Scientist: The target is replication protein RepA from Escherichia coli: MDMRVLRLIKRSPMALDIYCWATYRVSYLKRGTIIPWLGLMEQMGSNYSDVRDFRRRFNDGLEKVQRAWPGLDATPTDKGLLIKPGAPQVPRRKKYRTEGY

The starting antibody Fv, with heavy (HC) and light (LC) chains each numbered sequentially, is: VH: EVQLQESGPSLVKPSQTLSLTCSVTGDSVTKRRWSWIRKFPGNKLEYMGYIDPSGDTYYHPSLKSRISITRDTSKNQHYLQLSSVTTEDTATYYCANYLRGYWGEGTLVTVSA VL: DIVLTQSPATLSVTPGDSVSLSCRASQSVLEDLHWYQQKSHESPRLLIKYADELESGIPSRFSGSGSGTDFTLSINSVETEDFGMYFCQQTNSDPYTFGGGTKLEIK

Predicted complex (target, then binder):
């Protein structure tokens, strides 16, 4: 992962939240599913009062995340977020292109 | 390859509704944020609004009472409607995707009596 | 609305010169600042996204820098095909806005 792209995610609170959430959610995903927007707001601990405002900011954040994670198969729809298994066995430590010993 | 093509009338009379179509090939109208931008005489660009994959729309506040952006998934098209036009709406109109580098060729619309 | 002020309005140069174009925002836009080129009778062409990310297919003589309120587009060794209009755009806050443009012209 390019360090400039990682910096973009870290400076966007929504993009960072999406990246962390999707890393966890994809780890146990077996088939494509649609997560309703209100459920997604709850899972992410959002304080938005308007689901349309949440969706709009989520879409902005997702665009940034997918630059760093092109294999993330997630598509916003009118019913919710369609998320599919794209990289089901991706090691979490290497997802940021950081190397642990 | 993604291609965008605007279509619609090149001449519209004041007080009428300007209606434009953006035809999309090579990508899905439901998978991207699709935008309308216009360029006035004098090289001033204005971001008019967009439609998101979720179907939500956002409009520039100065246009909010007159603008509508919609889509048709079966035709893979999205549309701009701008009501109550005046000569100040004379511009080249573009459809584009958000930050993916694809723009239509643009269409000049002249508003004249 | 966030105002983007581009300077200079016109920049006259000889091919081979290196130049810098400025875009200043009325408030912070973080890194959500993008650069476009538009030649006469053409559609805008995306050059740089998110302040410094070069778009695929754009020559490496183009580069971007900046964060917050002050941004720069640099062209190292201007070529004849580079003359035209250059616009910055912010997408940090609604409504999205463009700068007034810089015209790069042959001296």
């Amino acid at each position: 992962m390019d360090m400039r792209v990682l910096r973009l995610i870290k400076r966007s609170p929504m993009a960072l939240d999406i990246y962390c959430w999707a890393t966890y959610r994809v780890s146990y995903l077996k088939r494509g599913t649609i997560i309703p927007w209100l459920g997604l707001m709850e899972q992410m601990g959002s304080n938005y009062s308007d689901v349309r405002d949440f969706r709009r900011r989520f879409n902005d954040g997702l665009e940034k995340v997918q630059r760093a994670w092109p294999g993330l198969d997630a598509t916003p729809t009118d019913k919710g977020l369609l998320i599919k298994p794209g990289a089901p066995q991706v090691p979490r430590r290497k997802k940021y292109r950081t190397e642990g010993y | 390859e993604v291609q965008l093509q605007e279509s619609g009338p090149s001449l519209v009379k004041p007080s009428q509704t300007l209606s434009l179509t953006c035809s999309v090939t090579g990508d899905s109208v439901t998978k991207r944020r699709w935008s309308w931008i216009r360029k006035f005489p004098g090289n001033k660009l204005e971001y008019m609004g967009y439609i998101d994959p979720s179907g939500d729309t956002y409009y520039h506040p100065s246009l909010k009472s007159r603008i509508s952006i919609t889509r048709d998934t079966s035709k893979n098209q999205h549309y701009l409607q701008l009501s109550s036009v005046t000569t100040e709406d004379t511009a080249t109109y573009y459809c584009a995707n958000y930050l993916r580098g694809y723009w239509g060729e643009g269409t000049l619309v002249t508003v004249s009596a | 609305d966030i105002v983007l002020t581009q300077s200079p309005a016109t920049l006259s140069v000889t091919p081979g010169d290196s130049v810098s174009l400025s875009c200043r925002a009325s408030q912070s836009v973080l890194e959500d600042l993008h650069w476009y080129q538009q030649k006469s009778h053409e559609s805008p062409r995306l050059l740089i996204k998110y302040a410094d990310e070069l778009e695929s297919g754009i020559p490496s003589r183009f580069s971007g820098s900046g964060s917050g309120t002050d941004f720069t587009l640099s062209i190292n060794s201007v070529e004849t095909e580079d003359f035209g209009m250059y616009f910055c755009q912010q997408t940090n806050s609604d409504p999205y806005t463009f700068g007034g443009g810089t015209k790069l012209e042959i001296k």

Colleague: All structures and effects discussed here are computed predictions, plausible but unverified by measurement.

Scientist: Does HC p.Asp56Glu, in CDR-H2, make this a better or a worse binder?

Colleague: A worse one, by prediction. Glutamate lengthens the side chain and keeps its charge, but neither version has a reliable placement on RepA, so contacts cannot explain the result.

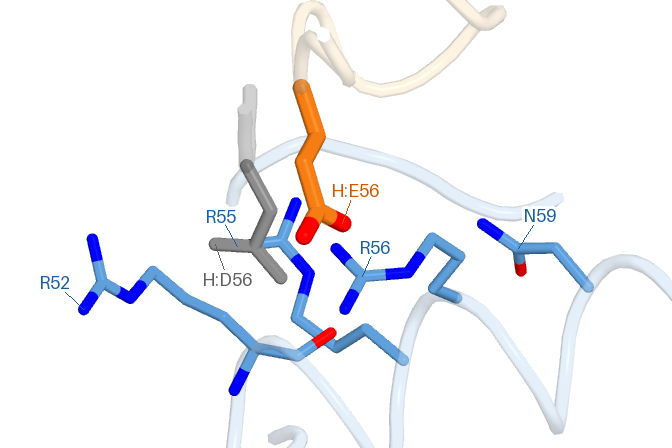
HC p.Asp56Glu, with the old side chain gray, the new one orange, and target Arg52, Arg55, Arg56 and Asn59 blue. These views use one predicted model apiece and draw its polar contacts as dashes; the discussion ignores those that don't recur across predictions.

Scientist: Back on the starting design, is HC p.Tyr50His in CDR-H2 expected to enhance or reduce affinity?

Colleague: It is expected to reduce it. With this smaller aromatic ring, the binding arrangement remains uncertain.

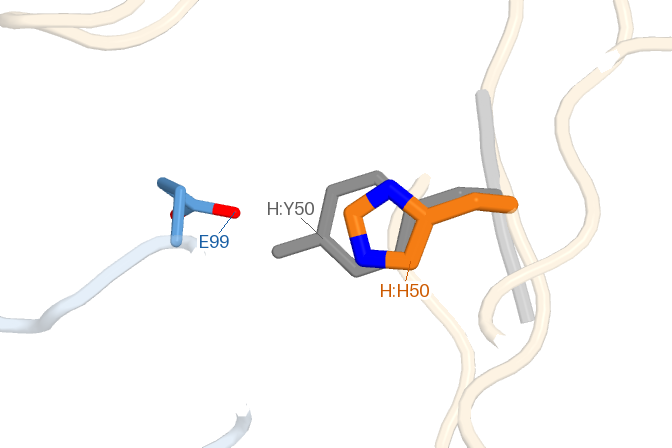
HC p.Tyr50His with target Glu99, the old binder superimposed on the new pose.

Scientist: Does binding rise after LC p.Asp94Glu, in CDR-L3?

Colleague: No, predicted binding falls. There are no trustworthy contacts to say why the longer acid fares worse.

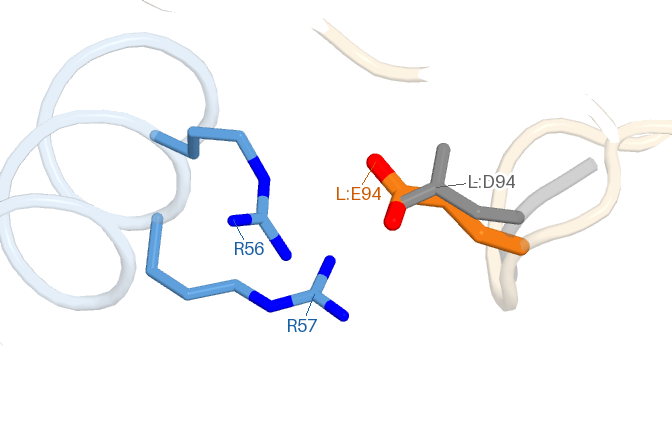
LC p.Asp94Glu with target Arg56 and Arg57.

Scientist: What is your verdict on HC p.Leu99Arg, in CDR-H3?

Colleague: Unfavourable; modelled binding goes down, so the starting design stays. Added positive charge may suit this arginine-rich target poorly, though the candidate's placement is too uncertain to tell.

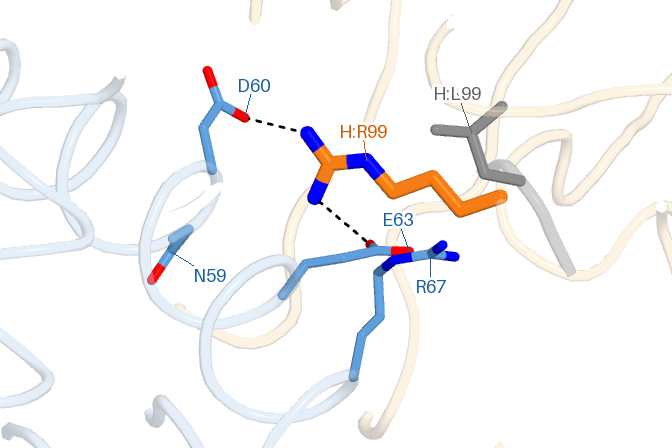
HC p.Leu99Arg with target Asn59, Asp60, Glu63 and Arg67.

Scientist: HC p.Tyr50Asp replaces the CDR-H2 tyrosine, whose contacts are unknown. Better binder or worse?

Colleague: A far better one, as predicted, and it becomes the best design so far. HC Asp50 forms a salt bridge with target Arg56. That charge pairing, which neither tyrosine nor histidine offers, probably anchors the antibody.

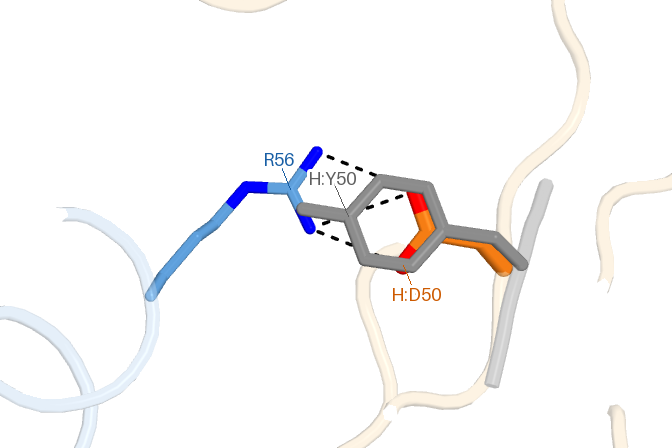
HC p.Tyr50Asp with target Arg56.

Scientist: In that design, LC Tyr50 of CDR-L2 rests against target Leu8, Lys64 and Arg67. Should LC p.Tyr50Arg enhance or reduce affinity?

Colleague: It is expected to reduce it sharply, and the complex loses its defined arrangement. Arginine likely sacrifices the ring's packing while bringing positive charge to an already positive patch.

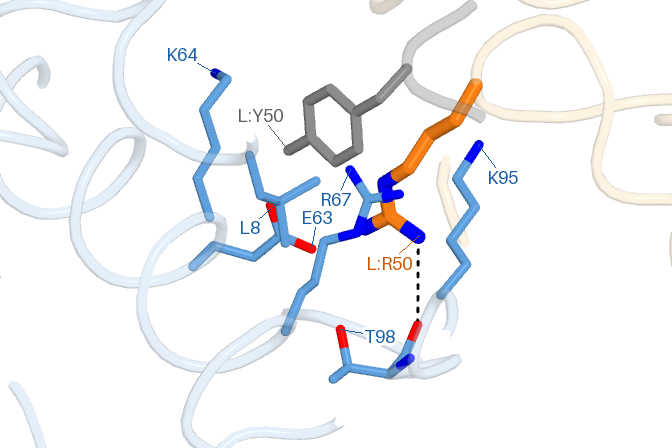
LC p.Tyr50Arg with target residues including Leu8, Glu63, Lys64 and Arg67.

Scientist: LC Glu53, in the same loop, makes a salt bridge with target Arg67. Does binding rise after LC p.Glu53Phe?

Colleague: No, computed binding stays about flat, and the mutation is not kept. Phenylalanine lies against target Arg4, Val5 and Arg67. Elsewhere, LC Asp94 gains contact with target Arg56, while HC Arg100 loses its bridge to target Glu63. New packing may roughly repay the lost charge pairing.

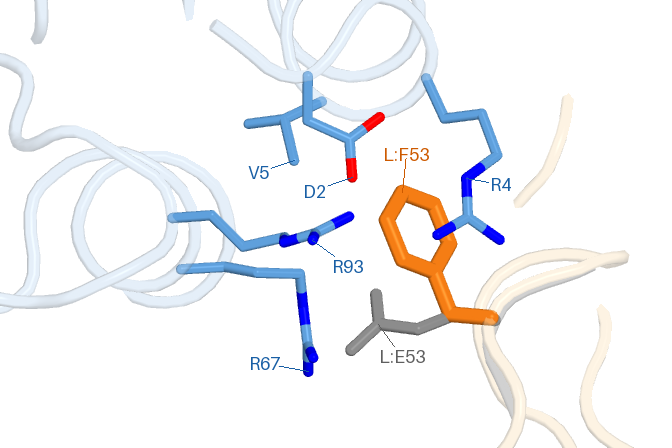
LC p.Glu53Phe with target residues including Arg4, Val5 and Arg67.

Scientist: HC Leu99 sits against target Glu63. How would you judge HC p.Leu99Ser?

Colleague: Neutral; predicted binding is about level, so leucine stays. Serine keeps the contact and hydrogen-bonds to target Glu63, and LC Glu55 gains a bridge to target Arg67. Losses elsewhere, including the hydrogen bond from HC Asp52 to target Asn59 and the HC Arg100 bridge, may cancel the gains.

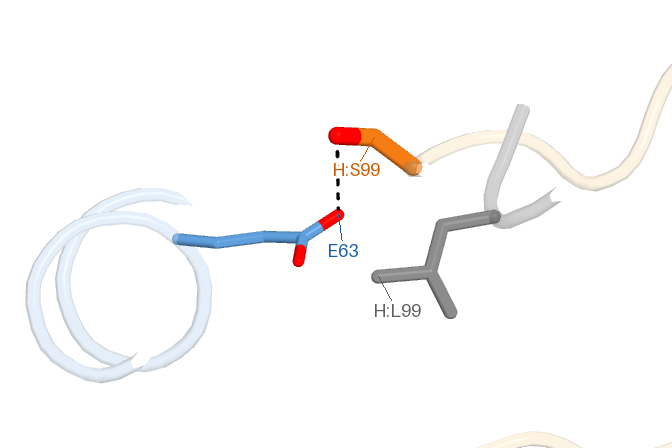
HC p.Leu99Ser with target Glu63.

Scientist: HC Arg33, in CDR-H1, pairs with target Asp60 but lies near the like-charged target Arg56. Does HC p.Arg33Asn give a better or a worse binder?

Colleague: A far worse one in the prediction, with no dependable placement. The salt bridge apparently matters more than relief from the nearby repulsion.

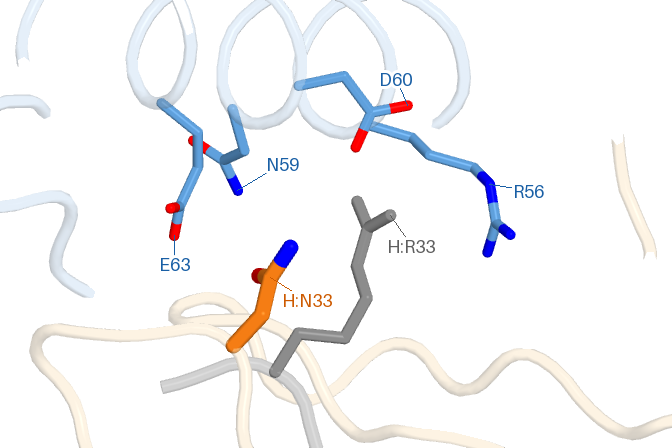
HC p.Arg33Asn with target Arg56, Asn59, Asp60 and Glu63.

Scientist: HC Asp50 bridges to target Arg56. Do you expect HC p.Asp50Gly to be affinity-enhancing or affinity-reducing?

Colleague: Strongly reducing is the expectation, and the antibody's position becomes uncertain. Glycine has no side chain to pair with the arginine, which supports the idea of an acidic anchor.

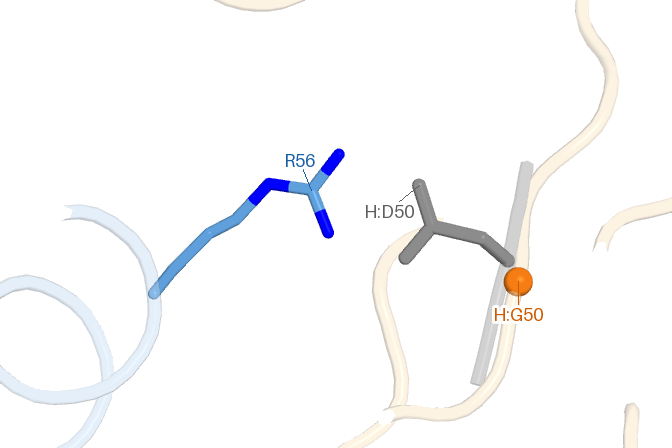
HC p.Asp50Gly with target Arg56.

Scientist: LC p.Tyr50Ile replaces the ring lying against target Leu8, Lys64 and Arg67. Does binding go up?

Colleague: No, modelled binding drops steeply, and no clear arrangement emerges. Isoleucine is uncharged, so repulsion cannot explain both substitutions here. The site probably needs tyrosine's broad ring, perhaps also its hydroxyl.

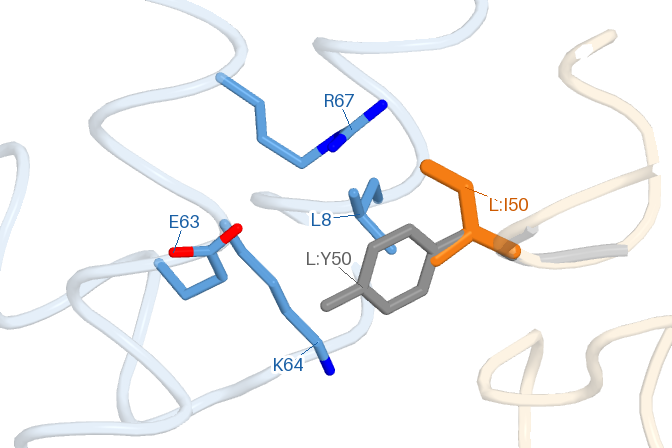
LC p.Tyr50Ile superimposed on the earlier design's pose, with target Leu8, Glu63, Lys64 and Arg67.

Scientist: HC Tyr58, in CDR-H2, leans on target Arg56. What verdict does HC p.Tyr58Phe get?

Colleague: Neutral; computed binding hardly moves, and tyrosine is retained. Phenylalanine keeps the same packing, and LC Asp94 also comes against target Arg56. The hydroxyl seems dispensable here.

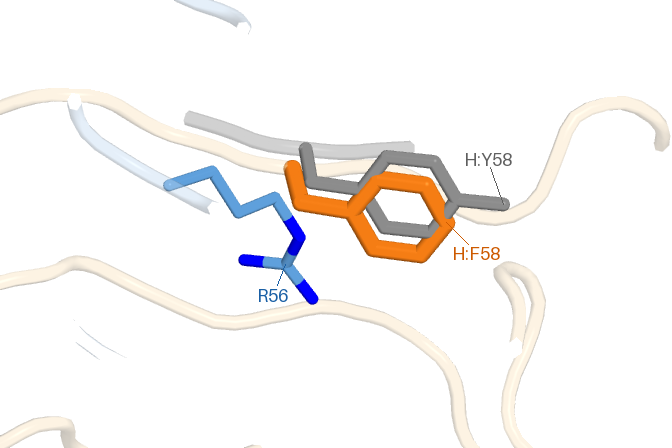
HC p.Tyr58Phe with target Arg56.

Scientist: HC Ser54, also in CDR-H2, only grazes target Trp37, Arg55, Asn59, Thr77 and Asp78. Is the binder better or worse with HC p.Ser54Asn?

Colleague: Better, by prediction, so it joins HC Asp50 in the best design so far. Asparagine settles against target Trp37, Pro76 and Thr77 and hydrogen-bonds to target Asn59. Its longer reach likely firms up a loose contact, outweighing the loss of the HC Arg100 bridge to target Glu63 and of LC Lys49's packing against target Arg67.

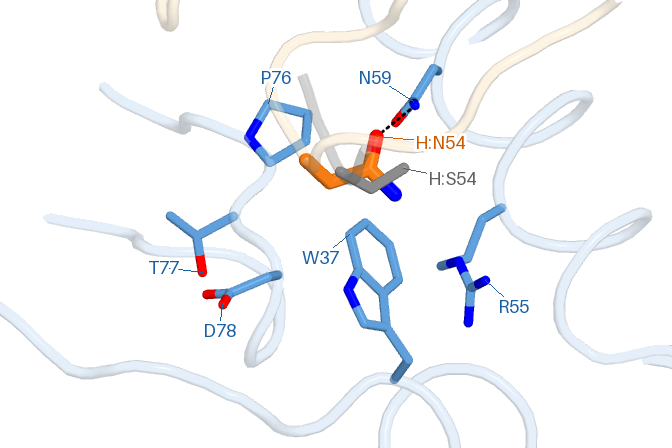
HC p.Ser54Asn with target Trp37, Arg55, Asn59, Pro76, Thr77 and Asp78.

Scientist: On that background, HC p.Asp50Ala changes the partner of target Arg56. Is it expected to enhance or reduce affinity?

Colleague: The expected reduction is large, so aspartate stays. Alanine makes no lasting target contact, LC Ser67 loses a hydrogen bond to target Arg11, and LC Asp94 loses its packing against target Arg56. As with glycine, the missing charge is the likely cause.

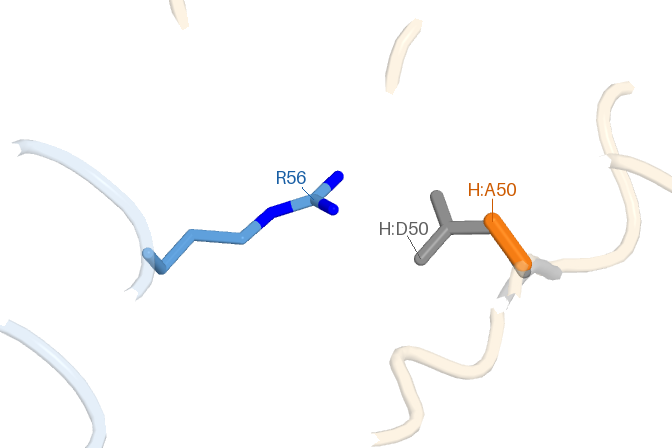
HC p.Asp50Ala with target Arg56.

Scientist: LC p.Glu53Asp shortens the acid paired with target Arg67. Does binding rise?

Colleague: No, it is predicted to stay about the same, and glutamate remains. Aspartate makes the same salt bridge, so either length appears to serve.

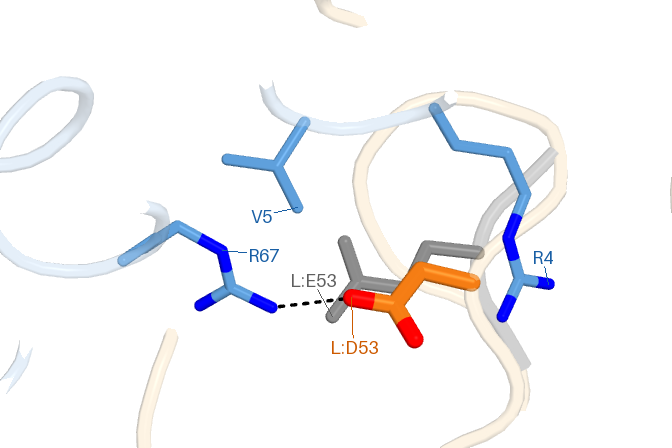
LC p.Glu53Asp with target Arg4, Val5 and Arg67.

Scientist: LC Tyr96, in CDR-L3, hydrogen-bonds to target Asp60. Your verdict on LC p.Tyr96Asp?

Colleague: Very unfavourable; modelled binding goes far down, and the placement becomes unreliable. Aspartate probably loses the hydrogen bond and the ring's bulk while setting acid against acid.

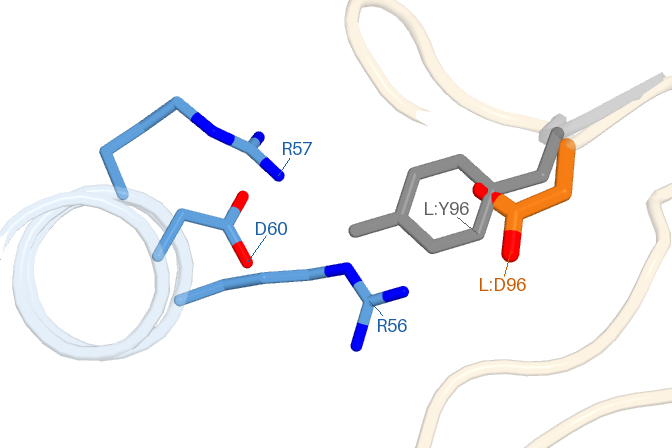
LC p.Tyr96Asp superimposed on the earlier design's pose, with target Arg56, Arg57 and Asp60.

Scientist: HC p.Leu99Ala trims the leucine that touches target Glu63. Does that make a better or a worse binder?

Colleague: A better one in the prediction, and it is kept. Alanine still touches target Glu63. LC Lys49 regains contact with target Arg67, LC Glu55 bridges to that arginine, and HC Asp52 packs against target Asn59, though LC Asp94 loses packing against target Arg56. A small nonpolar residue may let its neighbours settle closer. Serine, also small, gives no gain on an earlier background, and the contacts do not fully explain the difference.

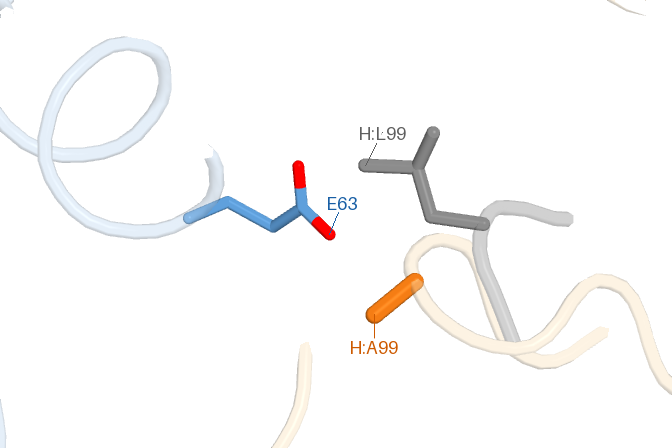
HC p.Leu99Ala with target Glu63.

Scientist: Which design is best overall?

Colleague: The one carrying HC p.Tyr50Asp/p.Ser54Asn/p.Leu99Ala, which has a confidently modelled interface and is predicted to bind far better than the start. Its sequence is: VH: EVQLQESGPSLVKPSQTLSLTCSVTGDSVTKRRWSWIRKFPGNKLEYMGDIDPNGDTYYHPSLKSRISITRDTSKNQHYLQLSSVTTEDTATYYCANYARGYWGEGTLVTVSA VL: DIVLTQSPATLSVTPGDSVSLSCRASQSVLEDLHWYQQKSHESPRLLIKYADELESGIPSRFSGSGSGTDFTLSINSVETEDFGMYFCQQTNSDPYTFGGGTKLEIK

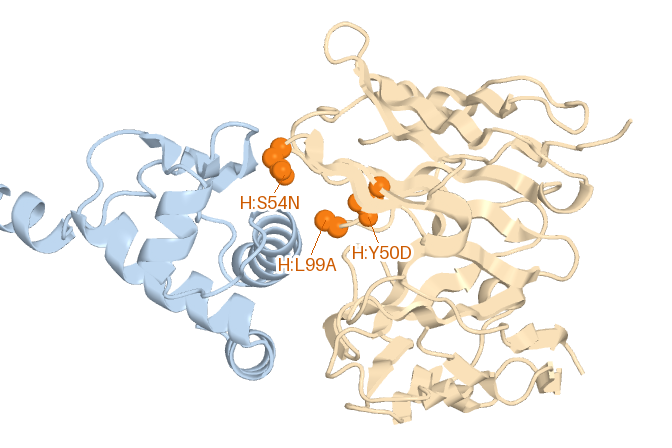
The whole final complex, with the target pale blue, the binder pale orange and the side chains that differ from the start as orange spheres.

Scientist: What does this target want from a binder?

Colleague: The predictions favour acids facing its largely basic helices, above all HC Asp50 against target Arg56. In the final model, HC Asp56 also pairs with target Arg52 and Arg55, and light-chain acids meet target Arg7, Arg11, Arg56, Arg57, Lys64 and Arg67, though most of these pairings are not individually probed. Target Asp60 calls for different partners: positive HC Arg33 and hydrogen-bonding LC Tyr96.

For shape, they favour tyrosine at LC 50, asparagine at HC 54 and a small alanine at HC 99. LC 53 tolerates aspartate or phenylalanine, and HC 58 tolerates phenylalanine. They argue against removing the charge at HC 33 or HC 50, replacing the ring at LC 50 with a basic or aliphatic side chain, and putting an acid at LC 96, beside target Asp60.